Interviewer: The target is a DUF3343 domain-containing protein from Bullifex, possibly just one domain of it: MNKYIITFFSHYEALQARRVNKEGRLISVPRALSSSCGTAMEIFLDEINPTFNYEAIYIEDGNNYKKVY

The starting design is a 92-residue minibinder: NNNLKALAASMSLEEQIEDLDELSKDLAEMIEFLKKHTPSTGEMKKKLKELERLFKEFKKKEAAVKKEGAKAYVDARIAIDEALLFLKENFQ

Structure prediction before any mutation:
Amino acid sequence: MNKYIITFFSHYEALQARRVNKEGRLISVPRALSSSCGTAMEIFLDEINPTFNYEAIYIEDGNNYKKVY
Amino acid sequence: NNNLKALAASMSLEEQIEDLDELSKDLAEMIEFLKKHTPSTGEMKKKLKELERLFKEFKKKEAAVKKEGAKAYVDARIAIDEALLFLKENFQ
Repeated sequence: MNKYIITFFSHYEALQARRVNKEGRLISVPRALSSSCGTAMEIFLDEINPTFNYEAIYIEDGNNYKKVY
Repeated sequence: NNNLKALAASMSLEEQIEDLDELSKDLAEMIEFLKKHTPSTGEMKKKLKELERLFKEFKKKEAAVKKEGAKAYVDARIAIDEALLFLKENFQ
């Protein structure tokens, strides 16, 4: 089970991503990350296979984020 | 519009109600999130006020679906799609 943070180009894409992955939680983008839009989605998955529009996808590793998409 | 009519025709009344309820909950949560996490500028207040107005218009049309069926579903979907388009165009 991994923690992913997804950033988006707009709040619309964040909403649509959460519609596809209802276990996702909308959050403010963490200060360590840069994004076009201030809303991100936090989600816990064994593996992420995005079927939604996104800007970037990060996996949380300790206190750091590693970009995986 | 003809695509929404075709979609509505392929759905039961229960499916129509569930779809709108899910959209309603998702947009309501986004609106509350935006109110908590965006700057309270004059421009942002105007945008939030307009988004809330569009959402309210959707809620009026959603309420009619149990009585009127597919026509009310189409009208409600047009209304929430207008709110979603406004969200897309005005909130980055």

Where do they meet?

Designer: Mainly at a target helix bearing His11, Tyr12, Leu15, Arg18 and Arg19, the nearby Lys22, and strand residues Leu26, Ile27 and Thr39. The binder presents its second and fourth helices and its tail. Every structure and effect here is computed, not measured.

Interviewer: How does L34F/F91L stack up against the starting design?

Designer: Behind it on predicted binding. The binder's Leu34 and Phe91 both rest against the target's His11, and Phe91 adds a backbone hydrogen bond. The variant has no reliable placement, and either mutation could be responsible.

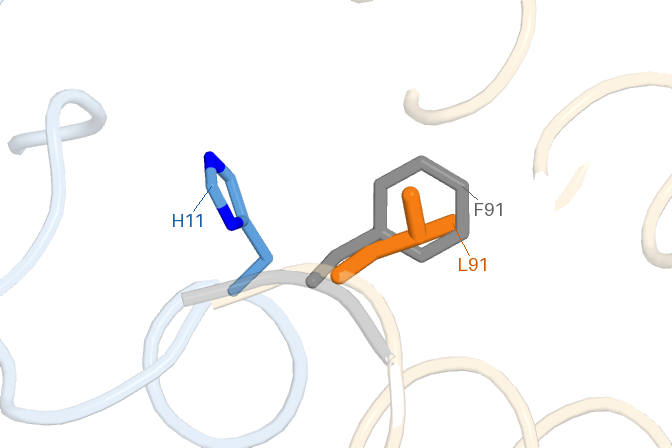
F91L beside the target's His11, with the old side chain gray, the new one orange and target residues blue. The close-ups each come from a single predicted structure, whose polar contacts are dashed; a bond that most other predictions lack is treated as absent in the text.

Interviewer: Would it bind better or worse after L27I/K88L?

Designer: Worse, the prediction says. Originally, binder Leu27 grazes the target's Leu15, and binder Lys88 lies against its Tyr12. The variant's position is too uncertain to show what changes.

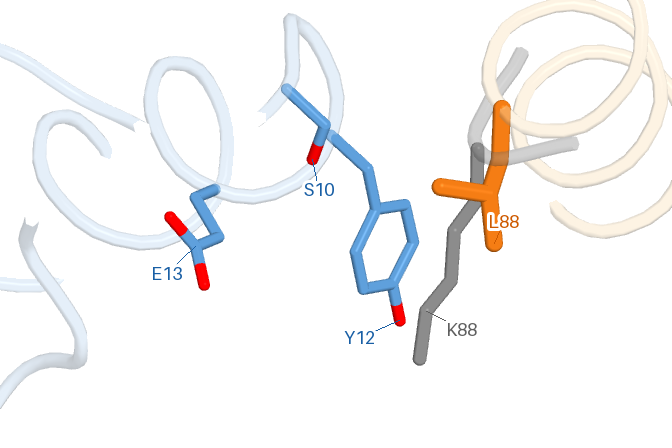
K88L near the target's Ser10, Tyr12 and Glu13.

Interviewer: Is F91Y/Q92N a gain or a loss?

Designer: A predicted loss, with no dependable arrangement. Both mutations affect the tail, where Phe91 meets the target's His11 and Gln92 brushes its Phe9, His11 and Ser36. Even an added hydroxyl or a shorter amide may upset that fit.

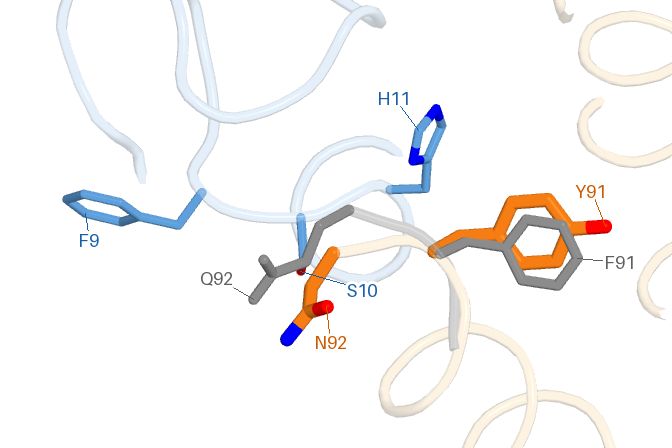
F91Y/Q92N near the target's Phe9, Ser10 and His11.

Interviewer: How does L20V/L23Q compare?

Designer: It is modelled ahead and becomes the current lead. Neither leucine nor valine at binder position 20 makes lasting target contact, while Gln23 sits against the target's Arg19 as Leu23 did. A polar amide may suit that charged neighbour, but the two mutations share the credit.

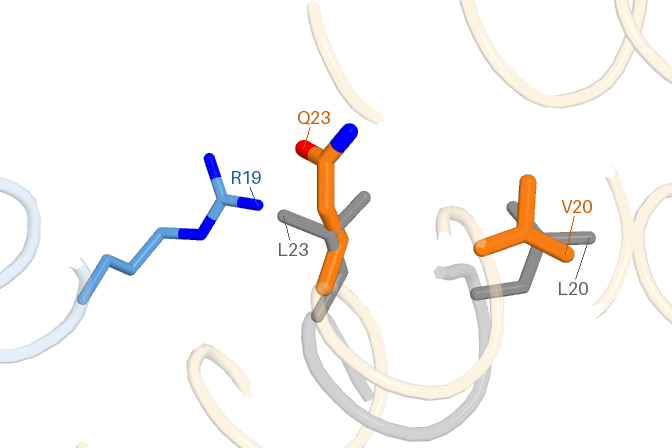
L20V/L23Q with the target's Arg19.

Interviewer: Better or worse after L4I?

Designer: Neither, binding should be similar, so the lead stays. This position in the binder's first helix has no regular contact with the target, before or after.

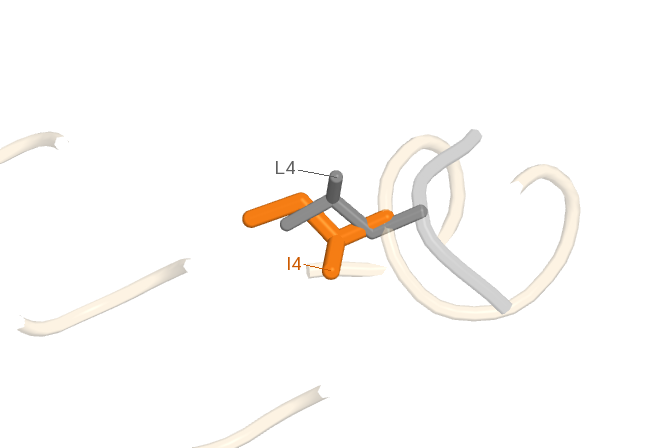
L4I, with no target residue close enough to draw.

Interviewer: Would L4I/E29I be a gain or a loss?

Designer: A computed gain, and both carry forward. Since L4I alone changes little, E29I probably accounts for it. Binder Glu29 had a salt bridge to the target's Arg18, whereas Ile29 only skims Arg18 and Leu26. Binder Met30 also reaches target Ala14, while binder Asp19 loses its bridge to target Arg19. A nonpolar group near the target's Leu26 may be worth more than those charge pairs.

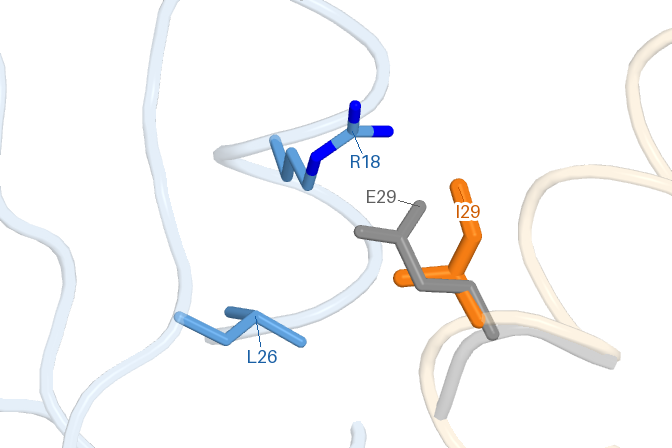
E29I beside the target's Arg18 and Leu26.

Interviewer: Where does K88L/F91I stand against the current lead?

Designer: Behind, in the prediction. Leu88 keeps the contact with the target's Tyr12. Ile91 still touches its His11 but lacks Phe91's backbone hydrogen bonds, although binder Gln92 picks one up. That weakened anchoring could matter, as could losing the lysine.

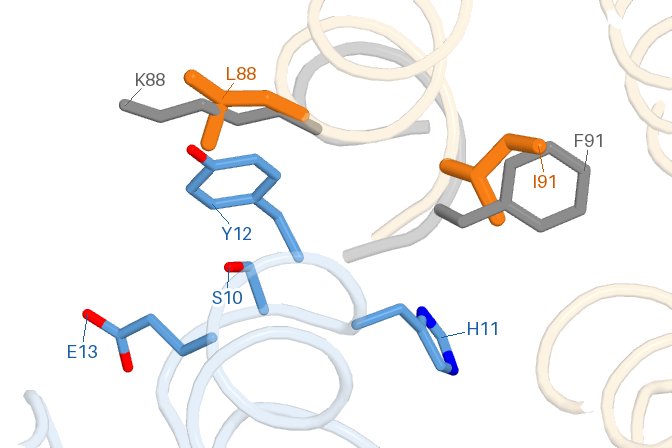
K88L/F91I near the target's Ser10, His11, Tyr12 and Glu13.

Interviewer: And after L34V, better or worse?

Designer: Much worse, by the prediction, with no settled position on the target. Binder Leu34 leans on the target's His11, and valine, shorter and less comfortable in a helix, may fail to support it.

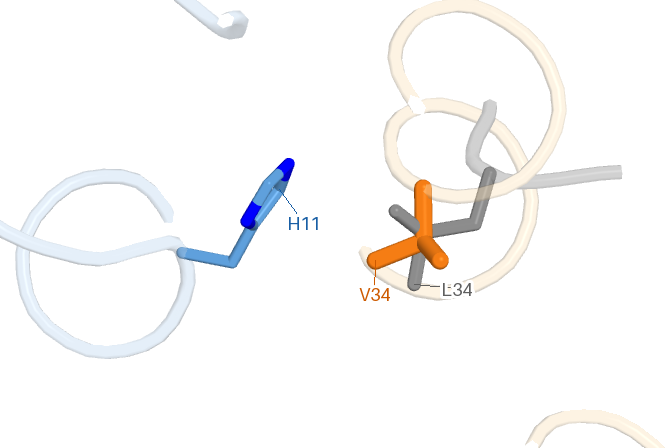
L34V laid onto the earlier design's pose, beside the target's His11.

Interviewer: Is F33I a gain or a loss?

Designer: An expected gain, giving a new lead. Phe33 covered the target's Leu26, Ile27 and Thr39, and Ile33 keeps the last two. Elsewhere, binder Met30 trades target Ala14 for Thr39, binder Asp26 shifts toward Arg18 and loses a bridge to Lys22, and the tail's Gln92 gains a backbone hydrogen bond with His11. The smaller side chain may let the helix settle more comfortably.

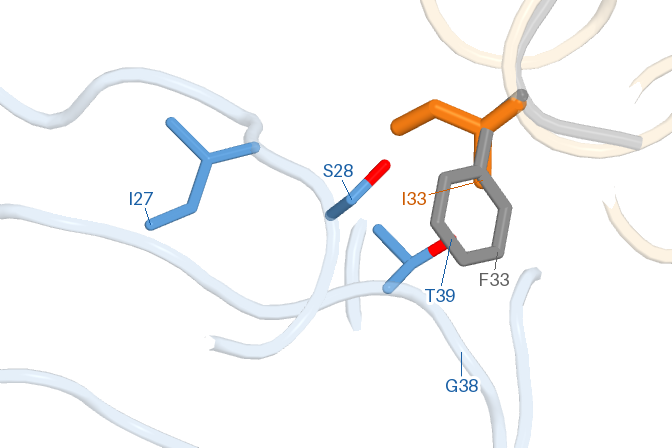
F33I near the target's Ile27, Ser28, Gly38 and Thr39, with the old binder laid onto the new pose.

Interviewer: How does M30W stack up?

Designer: Far behind on predicted binding, and it cannot be placed with confidence. Binder Met30 nestles among the target's His11, Leu15 and Thr39, where tryptophan's rigid double ring is probably too large.

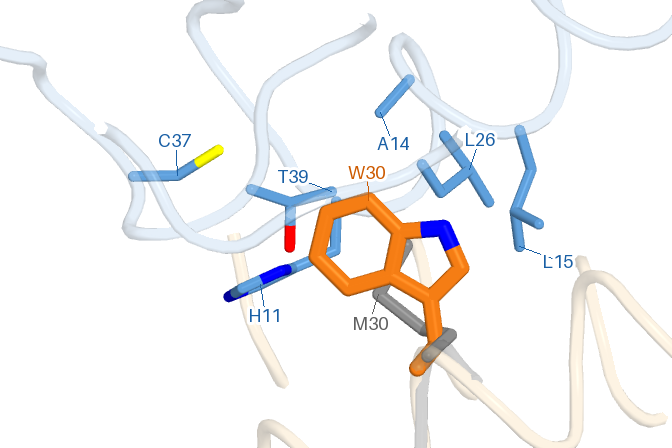
M30W laid onto the earlier design's pose, among the target's His11, Ala14, Leu15, Leu26, Cys37 and Thr39.

Interviewer: Would L87F bind better or worse?

Designer: Much worse, as modelled. Leu87, on the fourth helix, touches the target's His11, and Phe87 adds its Tyr12 and Leu15. Meanwhile, binder Asp26 loses its salt bridge to target Arg19. The ring may prop the partners apart, though the contacts hardly explain so large a drop.

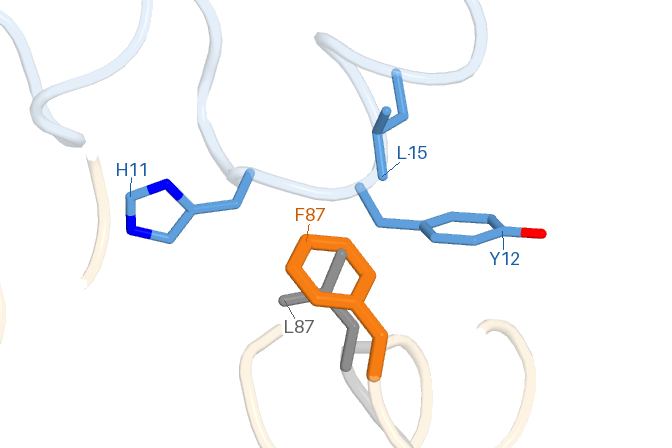
L87F beside the target's His11, Tyr12 and Leu15.

Interviewer: A gain or a loss for E22D?

Designer: A predicted gain, and it is kept. Binder Glu22 both pressed against and formed salt bridges with the target's Arg18, Arg19 and Lys22. Asp22 retains the bridges without the packing. Perhaps the shorter side chain supplies the charge with less crowding.

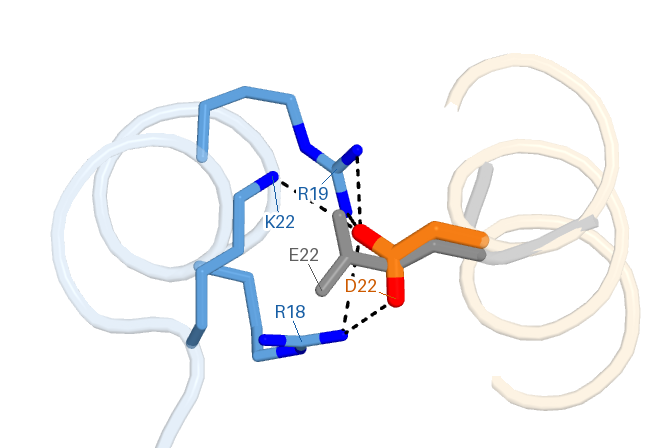
E22D facing the target's Arg18, Arg19 and Lys22.

Interviewer: How does M30V compare with the current lead?

Designer: Far ahead in the prediction, so it takes over. Val30 keeps methionine's contacts with the target's His11 and Leu15 but drops Thr39, and binder Ile33 lets go of target Ile27. Taken with the tryptophan result, this suggests a tight space best filled by a compact nonpolar residue.

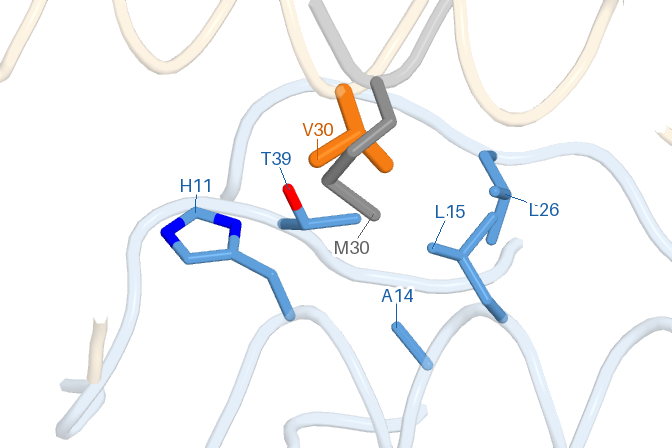
M30V among the target's His11, Ala14, Leu15, Leu26 and Thr39.

Interviewer: Better or worse after I29F/L34D?

Designer: Worse, the computation suggests. Phe29 extends from the target's Leu26 to its Ile27 and Thr39, and Asp34 hydrogen-bonds to His11 where leucine packed. However, binder Asp22 loses its bridges to Arg19 and Lys22, binder Asp26 loses Arg19, and binder Arg77 approaches that like-charged arginine. The disrupted charge pairing may outweigh the additions, but neither mutation can be singled out.

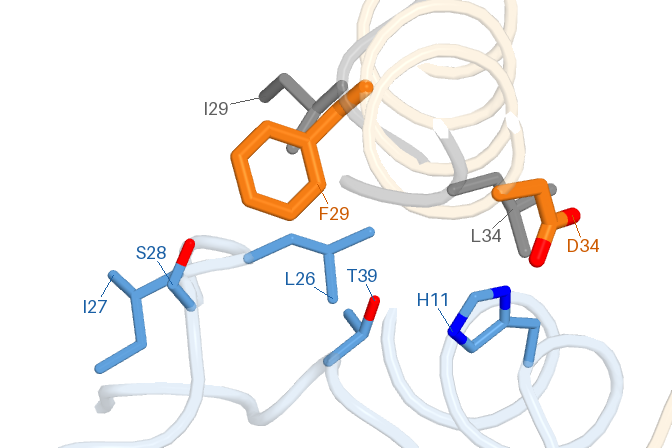
I29F/L34D near the target's His11, Leu26, Ile27, Ser28 and Thr39.

Interviewer: Would D26N be a gain or a loss?

Designer: A modelled loss. Binder Asn26 still lies against the target's Arg18 and Leu26 but, being neutral, forfeits aspartate's salt bridges to Arg18 and Arg19. Binder Asp22 also loses Arg19, which now meets the binder's Gln23, Asp81 and positively charged Arg77. Those replacements apparently fall short.

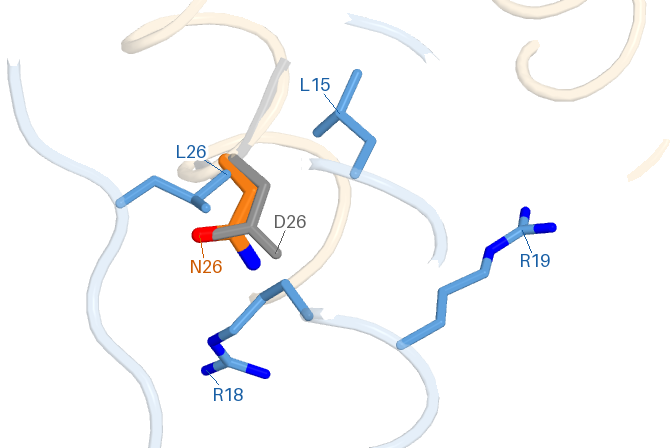
D26N beside the target's Leu15, Arg18, Arg19 and Leu26.

Interviewer: Where does I33K stand?

Designer: Far behind on expected binding, without a trustworthy placement. Binder Ile33 rests on the target's Thr39. Lysine would bring a charge to a largely nonpolar patch, probably with no partner to offset it.

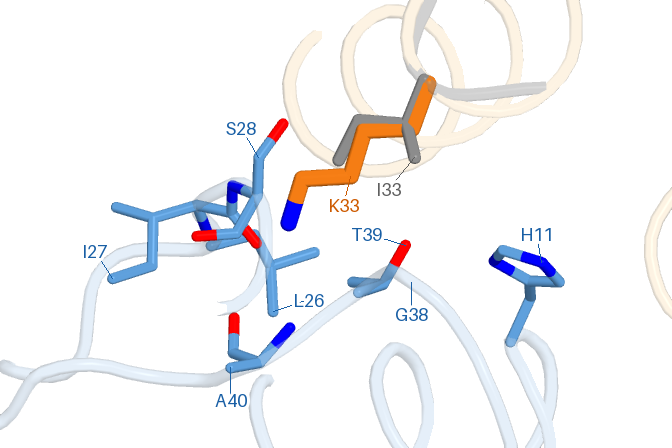
I33K laid onto the earlier design's pose, near the target's His11, Leu26, Ile27, Ser28, Gly38, Thr39 and Ala40.

Interviewer: Which design is best overall?

Designer: The one carrying L4I/L20V/E22D/L23Q/E29I/M30V/F33I. It is predicted to bind far better than the start, with a confidently modelled interface.

Its sequence is: NNNIKALAASMSLEEQIEDVDDQSKDLAIVIEILKKHTPSTGEMKKKLKELERLFKEFKKKEAAVKKEGAKAYVDARIAIDEALLFLKENFQ

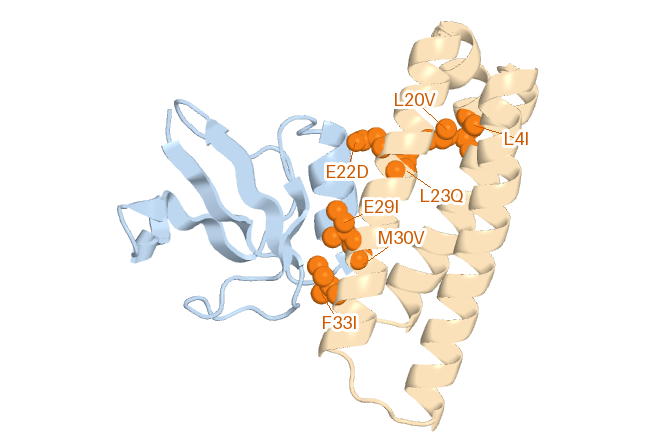
The final complex, with the target pale blue, the binder pale orange and side chains that differ from the start as orange spheres.

Interviewer: So what does this target want from a binder?

Designer: The predictions favor acidic residues facing its Arg18, Arg19 and Lys22, namely aspartates at binder positions 22 and 26, with Gln23 alongside. Next to them, they favor modest nonpolar side chains: Ile29 on the target's Leu26, Val30 on its His11 and Leu15, and Ile33 on its Thr39.

Around the target's His11 and Tyr12, they favor keeping the binder's Leu34, Leu84, Leu87 and Lys88, plus the Phe91 and Gln92 tail, whose backbone hydrogen-bonds to His11. The evidence for positions 88, 91 and 92 comes only from paired mutations, and Leu84 is never varied.

They argue against bulky rings at binder positions 30 and 87, lysine at 33, shortening Leu34 and neutralizing Asp26. Extra contacts alone do not bring better predicted binding, and a snug fit that preserves the aspartates' salt bridges appears to count for more.